Q: The target is a recombinase from Brucella: MYSAFLRRQEGRKPSYDRKQLNAVQDMLAMGAGTSEIAKATGLTRQTVIRIGKDPVKADQTLKQWEPQGYDMQRKC

The starting nanobody, numbered sequentially like the target, is: QVKLEESGGGLVQAGGSLRLSCAASERNSRISGMAWFRQAPGAEREFVAVITLLRDKTYYADSVKGRFTISRDNAKVTVYLQMNNLKREDTAVYFCAVILLLGNLKAARNYVYWGQGTQVTVSS

Here is the predicted structure of the unmutated complex.
């Protein structure tokens, strides 16, 4: 019934967009607390904590869902 | 483990310039930023400058703004500190440092890997 073609429809989209990710990173860099950041960005505290623990992974995850991250066109 | 090697320190006259380099032994995919700290004799280690590796955001201590510039080379995990208009107060051992978990970038306690340091001496 289901095939590998349908696997993408069940993928997980990040709970944050680029603007929210940038804001979390900037506020963390300045020493803001996770509750303050969550309130300012509209994200859950858990999402803010997850971003801070692995900001590279959070960025990579978001790039998988963004057209601008399709820089492979330049490397062809 | 990331090993850091600083270079470019030395003796320079006040008003002069130096460029420090810090090379990481290899790229660690979890590095979120690289910074310079400095420590004068009898003083606490103080933040100088940091660059984030995801967005190239830079932050500076107030005492060095307009005189120091941090930059990096994407081909290698190498950061540079261009120090212009050097003052006697800039004399210190300069340390390169790496942060993995994003937090207050000016707090030394958040940095997990440190170089051995390079001496910068500014003569009057």

A: Every structure and binding outcome discussed here is computed rather than measured.

Q: What happens with Asn28 to Thr, Leu102 to Ile and Gly103 to Val in the binder?

A: Leu102, in CDR3, rests against target Gln25, Leu28 and Pro55 and shares a backbone hydrogen bond with Gly52. Gly103 grazes target Leu28 and Ala29, while Asn28, in CDR1, has no lasting contact. The variant is predicted to weaken binding. Ile102 keeps the same partners and Val103 still grazes Leu28, so the contacts do not explain the loss.

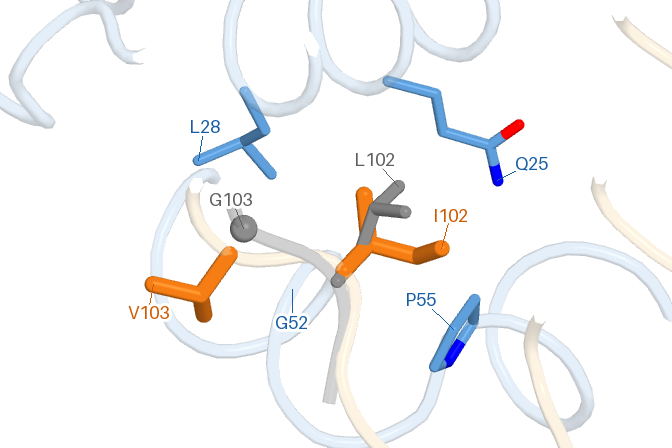
Leu102 to Ile and Gly103 to Val, old side chains gray and new ones orange, with target Gln25, Leu28, Gly52 and Pro55 in blue. The close-ups each come from a single predicted structure, whose polar contacts are dashed; the text follows the consensus of the predictions, so the two can differ.

Q: What about Ile31 to Phe, Tyr59 to Asp and Leu102 to Met?

A: Besides Leu102, this alters Ile31, which brushes target Val56, and CDR2's Tyr59, which lies against target Ala29 and Met30. Binding is predicted to weaken sharply, and no reliable binding arrangement emerges. A carboxylate may suit that nonpolar patch poorly, though any of the substitutions could contribute.

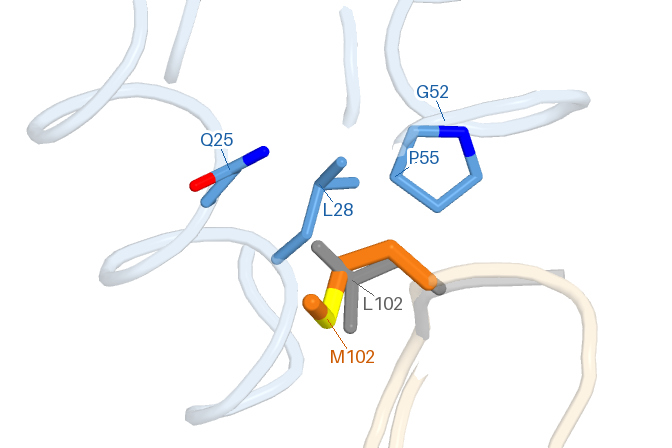
Leu102 to Met, with target Gln25, Leu28, Gly52 and Pro55.

Q: And Tyr59 to Leu, Leu100 to Phe and Leu105 to Phe?

A: Tyr59 and Leu105 both lean on target Ala29, Leu105 adding a backbone hydrogen bond, while Leu100 skims target Pro55. This set is predicted to weaken binding greatly. The binder cannot be placed with confidence, suggesting that hydrophobicity alone is insufficient and shape matters too.

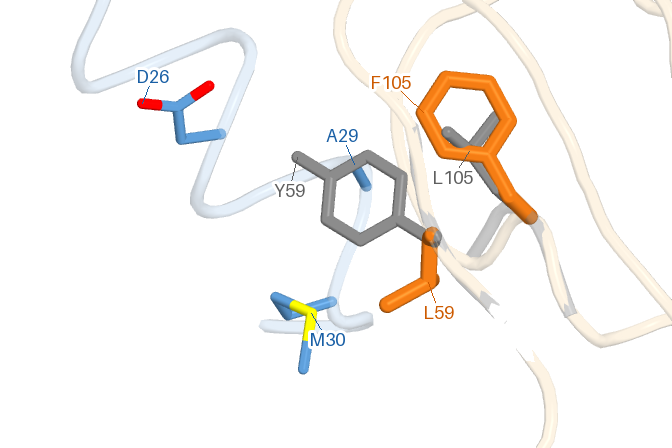
Tyr59 to Leu and Leu105 to Phe, overlaid on the earlier pose, with target Asp26, Ala29 and Met30.

Q: How do Tyr59 to Glu and Leu100 to Asp fare?

A: The original residues meet nonpolar target surface, Tyr59 at Ala29 and Met30, and Leu100 lightly at Pro55. Predicted binding is much weaker, with no dependable pose. Stripping water from the new charges may be costly, and target Asp26 could repel Glu59.

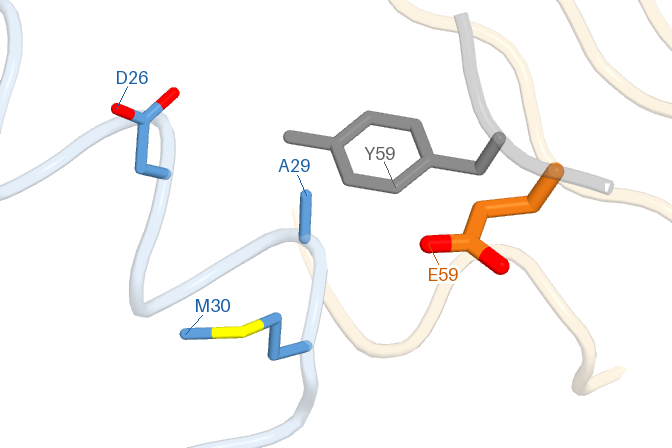
Tyr59 to Glu, with target Asp26, Ala29 and Met30.

Q: What comes of Leu102 to Val, Gly103 to Leu and Leu105 to Lys?

A: This CDR3 stretch runs along target Leu28 and Ala29, with Leu102 also reaching Gly52 and Pro55. The substitutions are predicted to weaken binding substantially. The new contacts are uncertain, but lost leucine packing or crowding at position 103 could be responsible.

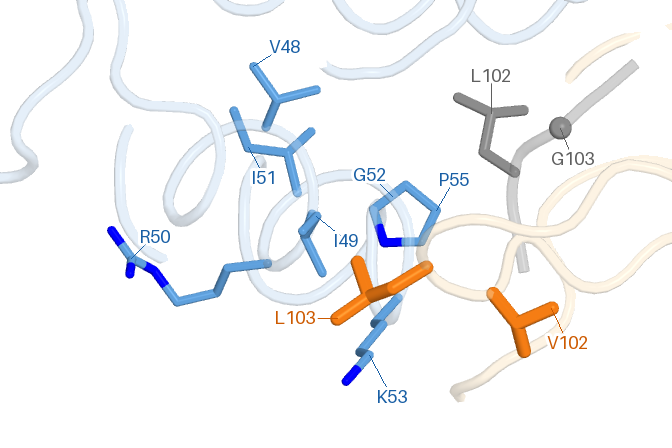
Leu102 to Val and Gly103 to Leu, overlaid on the earlier pose, with target Val48 through Lys53 and Pro55.

Q: What about Ser32 to Ile, Leu101 to Thr and Gly103 to Val?

A: Ser32 grazes target Pro55, Leu101 rests on target Lys53, and Gly103 skims target Leu28 and Ala29. This variant is predicted to strengthen binding and becomes the running best. Ile32 now sits against Pro55 and Leu102 gains Ala29, while Thr101 and Val103 make only light contact. Added nonpolar packing plausibly helps, although no substitution is isolated.

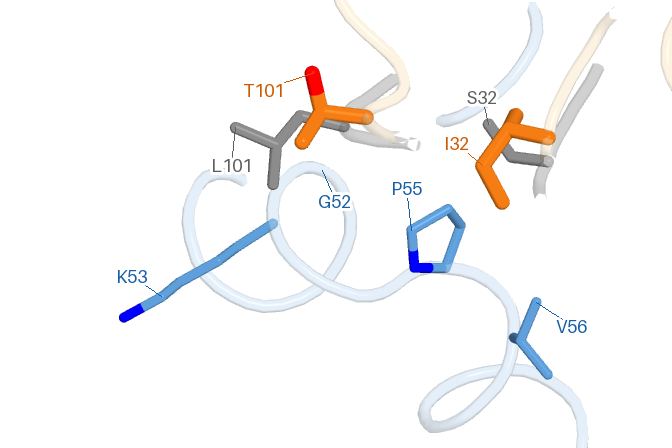
Leu101 to Thr and Ser32 to Ile, with target Gly52, Lys53, Pro55 and Val56.

Q: From there, what do Tyr59 to Ile and Asn104 to Ile do?

A: Tyr59 covers target Ala29 and Met30, while Asn104 meets target Gly31 and bonds backbone to backbone with Leu28. The pair is predicted to weaken binding markedly, leaving the placement unresolved. Branched isoleucine may substitute poorly for a flat ring or a small amide.

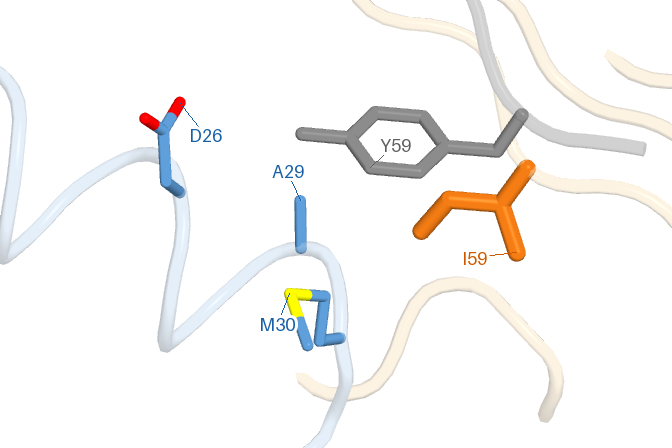
Tyr59 to Ile, with target Asp26, Ala29 and Met30.

Q: And Ser29 to Met, Leu54 to Met and Lys57 to His?

A: Leu54, in CDR2, nestles against target Pro55 and Val56. Ser29 brushes Val56, and Lys57 brushes target Asp26. The prediction is far weaker binding. Met54 and His57 keep their partners, but binder Met29 loses touch, binder Arg55 stops packing against target Asn22, and binder Arg30 gains Val56. These modest shifts do not readily explain so large a drop.

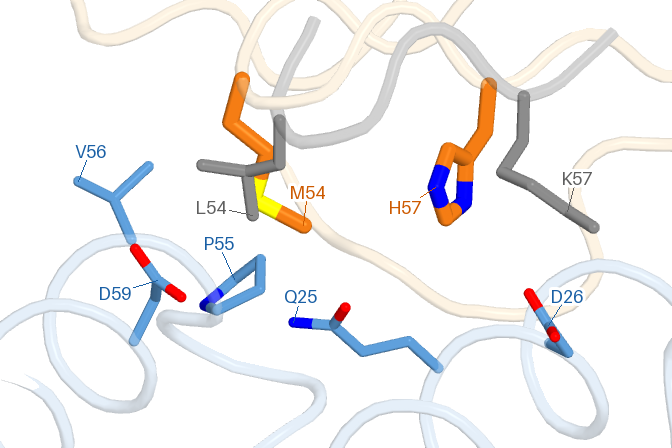
Leu54 to Met and Lys57 to His, with target Gln25, Asp26, Pro55, Val56 and Asp59.

Q: What follows from Arg55 to Tyr, Lys57 to Asp and Leu102 to Glu?

A: Arg55 hydrogen-bonds to target Asn22 and Gln25 and forms a salt bridge with Asp26, which Lys57 grazes. Leu102 sits among target Leu28, Ala29 and Pro55. Binding is predicted to weaken severely, without a trustworthy pose. Likely causes include losing the salt bridge and placing acids near Asp26 and in a nonpolar site.

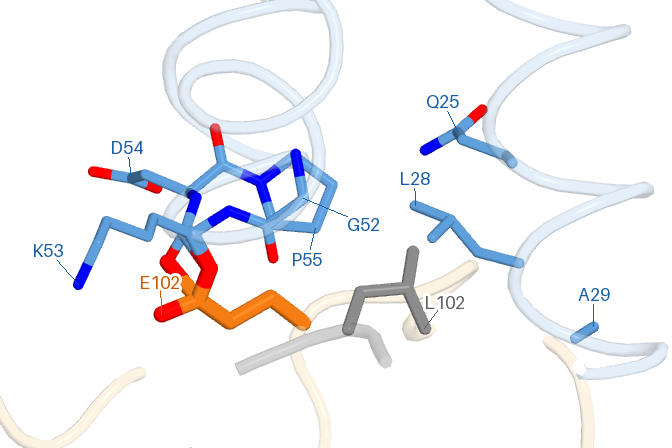
Leu102 to Glu, with target Gln25, Leu28, Ala29 and Gly52 through Pro55.

Q: What about Arg30 to Phe, Arg55 to Phe and Leu102 to Tyr?

A: Arg30 has no stable partner, Arg55 pairs with target Asp26, and Leu102 lies between target Leu28 and Pro55. This variant is predicted to weaken binding greatly, and its contacts are uncertain. Phenylalanine cannot replace arginine's polar bonds, and tyrosine may be too bulky at 102.

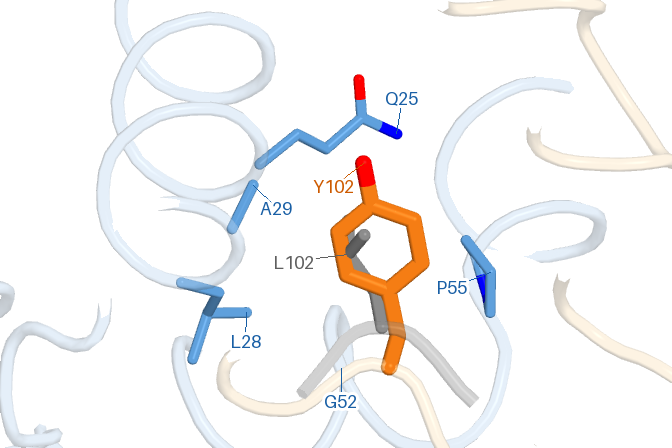
Leu102 to Tyr, with target Gln25, Leu28, Ala29, Gly52 and Pro55.

Q: And Leu54 to Ala with Tyr59 to Gln?

A: Leu54 covers target Pro55 and Val56, and Tyr59 covers target Ala29 and Met30. A large weakening is predicted. Ala54 no longer holds any contact, while Gln59 keeps Met30 and hydrogen-bonds to the backbone of Ala29. That bond apparently cannot repay the lost nonpolar surface.

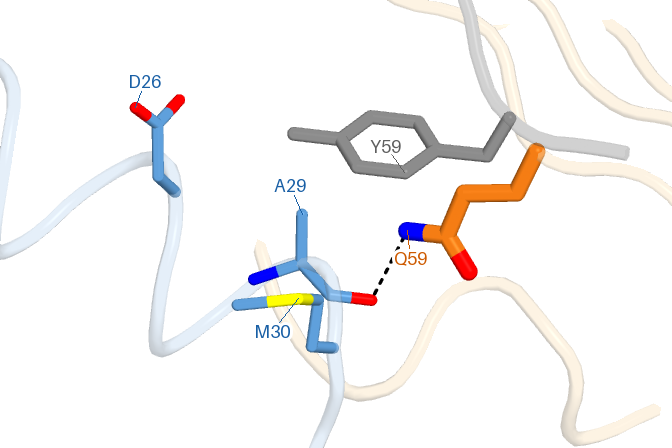
Tyr59 to Gln, with target Asp26, Ala29 and Met30.

Q: How do Ser29 to Thr and Leu102 to His fare?

A: Ser29 only skims target Val56, whereas Leu102 touches target Gln25, Leu28, Ala29 and Pro55. They are predicted to weaken binding considerably, with no reliable pose. A polar ring in leucine's place seems the likelier cause, though it is not tested alone.

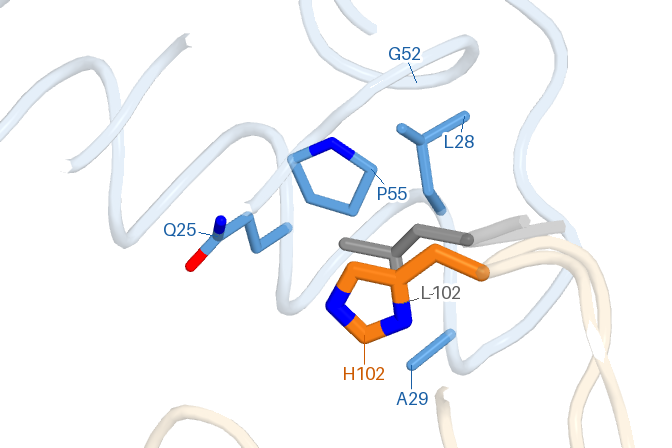
Leu102 to His, with target Gln25, Leu28, Ala29, Gly52 and Pro55.

Q: What happens with Leu53 to Glu, Leu100 to Tyr and Leu102 to Ile?

A: Leu53 and Leu100 have no persistent contacts here, while Leu102 has its usual packing and backbone bond to target Gly52. The combination is predicted to strengthen binding, making it the running best. Ile102 touches target Leu28, Ala29 and Pro55, and its backbone bond moves to Ala29. Binder Tyr59 gains a hydrogen bond to target Asp26, while Ile32 loosens from Pro55. Glu53 and Tyr100 stay out of contact. A subtle reseating may explain the gain, and since Ile102 also appears in an earlier losing variant, its neighbors probably matter.

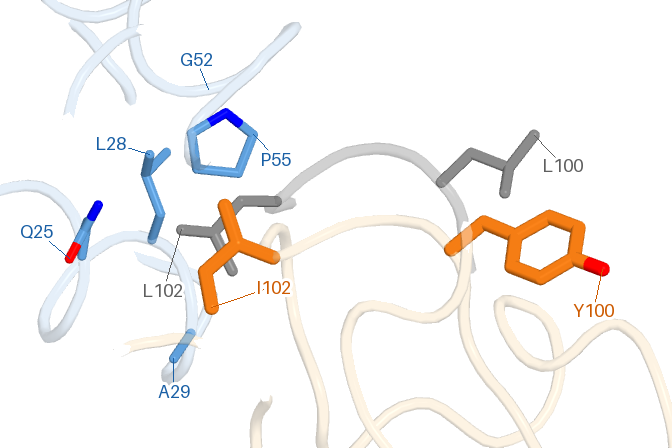
Leu102 to Ile and Leu100 to Tyr, with target Gln25, Leu28, Ala29, Gly52 and Pro55.

Q: What about the reversions Ile32 to Ser and Ile102 to Leu?

A: Ile32 now grazes target Pro55 and Val56, and Ile102 rests on target Leu28, Ala29 and Pro55. Reverting both is predicted to weaken binding sharply. Leu102 gains Gln25 and a backbone bond to Gly52 but stops packing against Leu28 and Ala29. Binder Leu54 and Val103 pick up target Asp59 and Gly52, respectively. At least one isoleucine seems important here, perhaps through that lost packing.

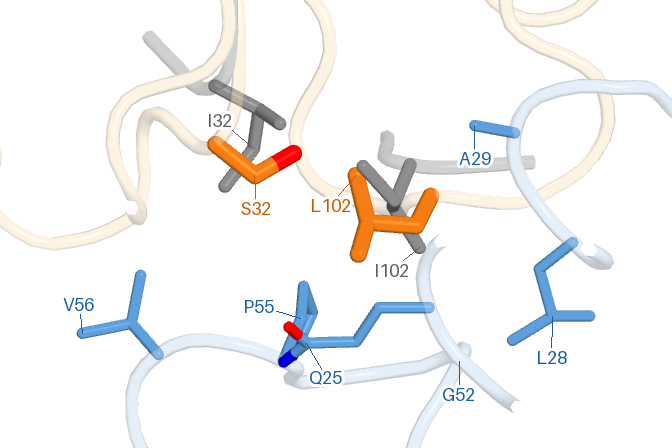
Ile102 to Leu and Ile32 to Ser, with target Gln25, Leu28, Ala29, Gly52, Pro55 and Val56.

Q: And Leu54 to Gln with Arg55 to Lys?

A: Leu54 lies on target Pro55 and Val56, and Arg55 touches and hydrogen-bonds to target Asn22. Predicted binding weakens greatly. Both replacements make only glancing contact, although binder Lys57 gains a salt bridge to target Asp26. Keeping the charge apparently does not compensate when both positions lose their fit.

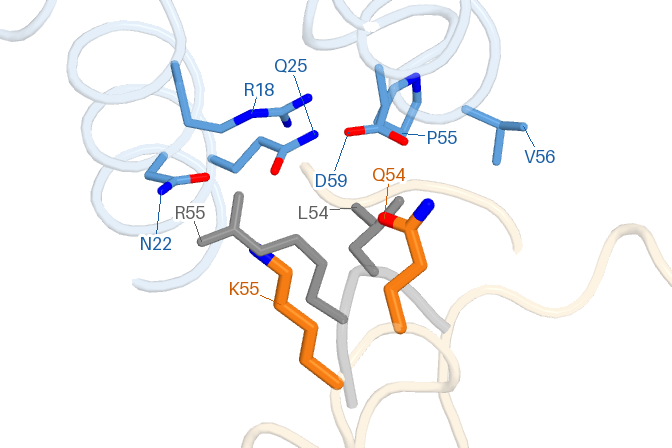
Leu54 to Gln and Arg55 to Lys, with target Arg18, Asn22, Gln25, Pro55, Val56 and Asp59.

Q: What do Gly33 to Ala and Ile99 to Thr do?

A: Neither original residue steadily touches the target. The variant is predicted to strengthen binding and takes over as the running best. The new residues also stay out of contact. Binder Leu54 gains target Asp59, Ile102 trades packing against target Ala29 for Gly52, and Arg55 loses its hydrogen bond to target Asn22. The effect is presumably indirect, through loop shape.

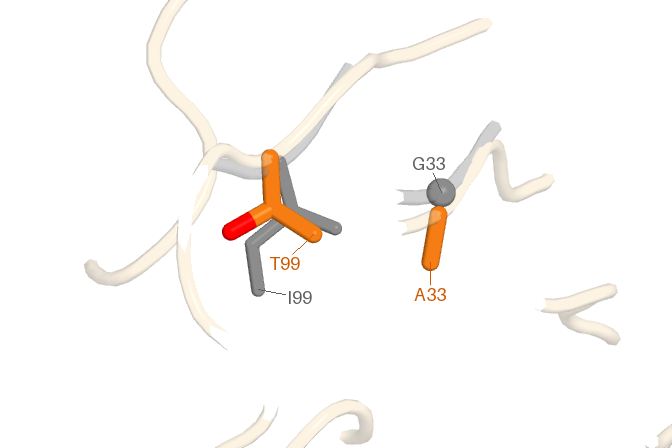
Gly33 to Ala and Ile99 to Thr, with no target residue near enough to show.

Q: What about Leu54 to Tyr, Ile102 to Met and Leu105 to Arg?

A: Leu54 meets target Pro55, Val56 and Asp59, Ile102 meets target Gln25, Leu28, Gly52 and Pro55, and Leu105 holds target Ala29. The changes are predicted to weaken binding severely, and no convincing pose remains. Larger, more flexible or charged side chains may disrupt these close fits.

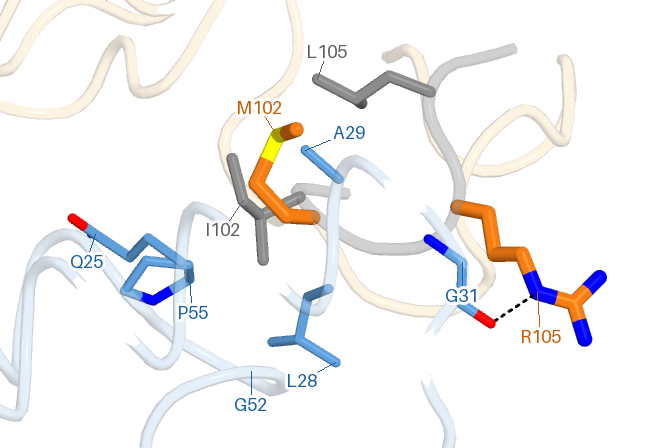
Ile102 to Met and Leu105 to Arg, with target Gln25, Leu28, Ala29, Gly31, Gly52 and Pro55.

Q: Which design is best overall?

A: The best design is: QVKLEESGGGLVQAGGSLRLSCAASERNSRIIAMAWFRQAPGAEREFVAVITELRDKTYYADSVKGRFTISRDNAKVTVYLQMNNLKREDTAVYFCAVTYTIVNLKAARNYVYWGQGTQVTVSS

It carries Ser32 to Ile, Gly33 to Ala, Leu53 to Glu, Ile99 to Thr, Leu100 to Tyr, Leu101 to Thr, Leu102 to Ile and Gly103 to Val. Together they are predicted to strengthen binding greatly over the start, with a confidently modelled interface.

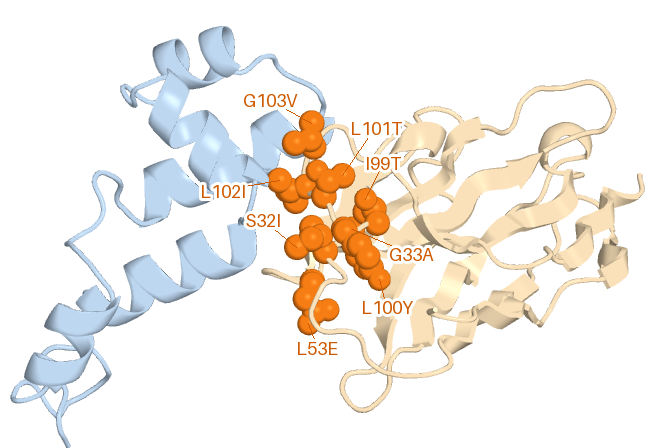
The final complex, with the target pale blue, the binder pale orange and the changed side chains as orange spheres.

Q: What does this target want from a binder?

A: The predictions favor branched nonpolar side chains around target Pro55: binder Ile32, Leu54, which also reaches Val56 and Asp59, and Ile102, which spans across to Gln25 and Leu28. They favor binder Tyr59, whose ring covers target Ala29 and Met30 while it hydrogen-bonds to Asp26, and binder Arg55, which lies along Asn22 and forms a salt bridge with Asp26. The backbone of binder Ile102, Asn104 and Leu105 bonds to target Leu28 and Ala29, and binder Lys106 rests on Met30, so CDR3's shape probably matters, including residues that never touch the target.

The predictions disfavor variants that replace Leu54, Arg55, Tyr59, Asn104 or Leu105, or that put a charged or aromatic residue, methionine or valine at 102. Because the substitutions always come in groups, each preference at a single position remains an inference.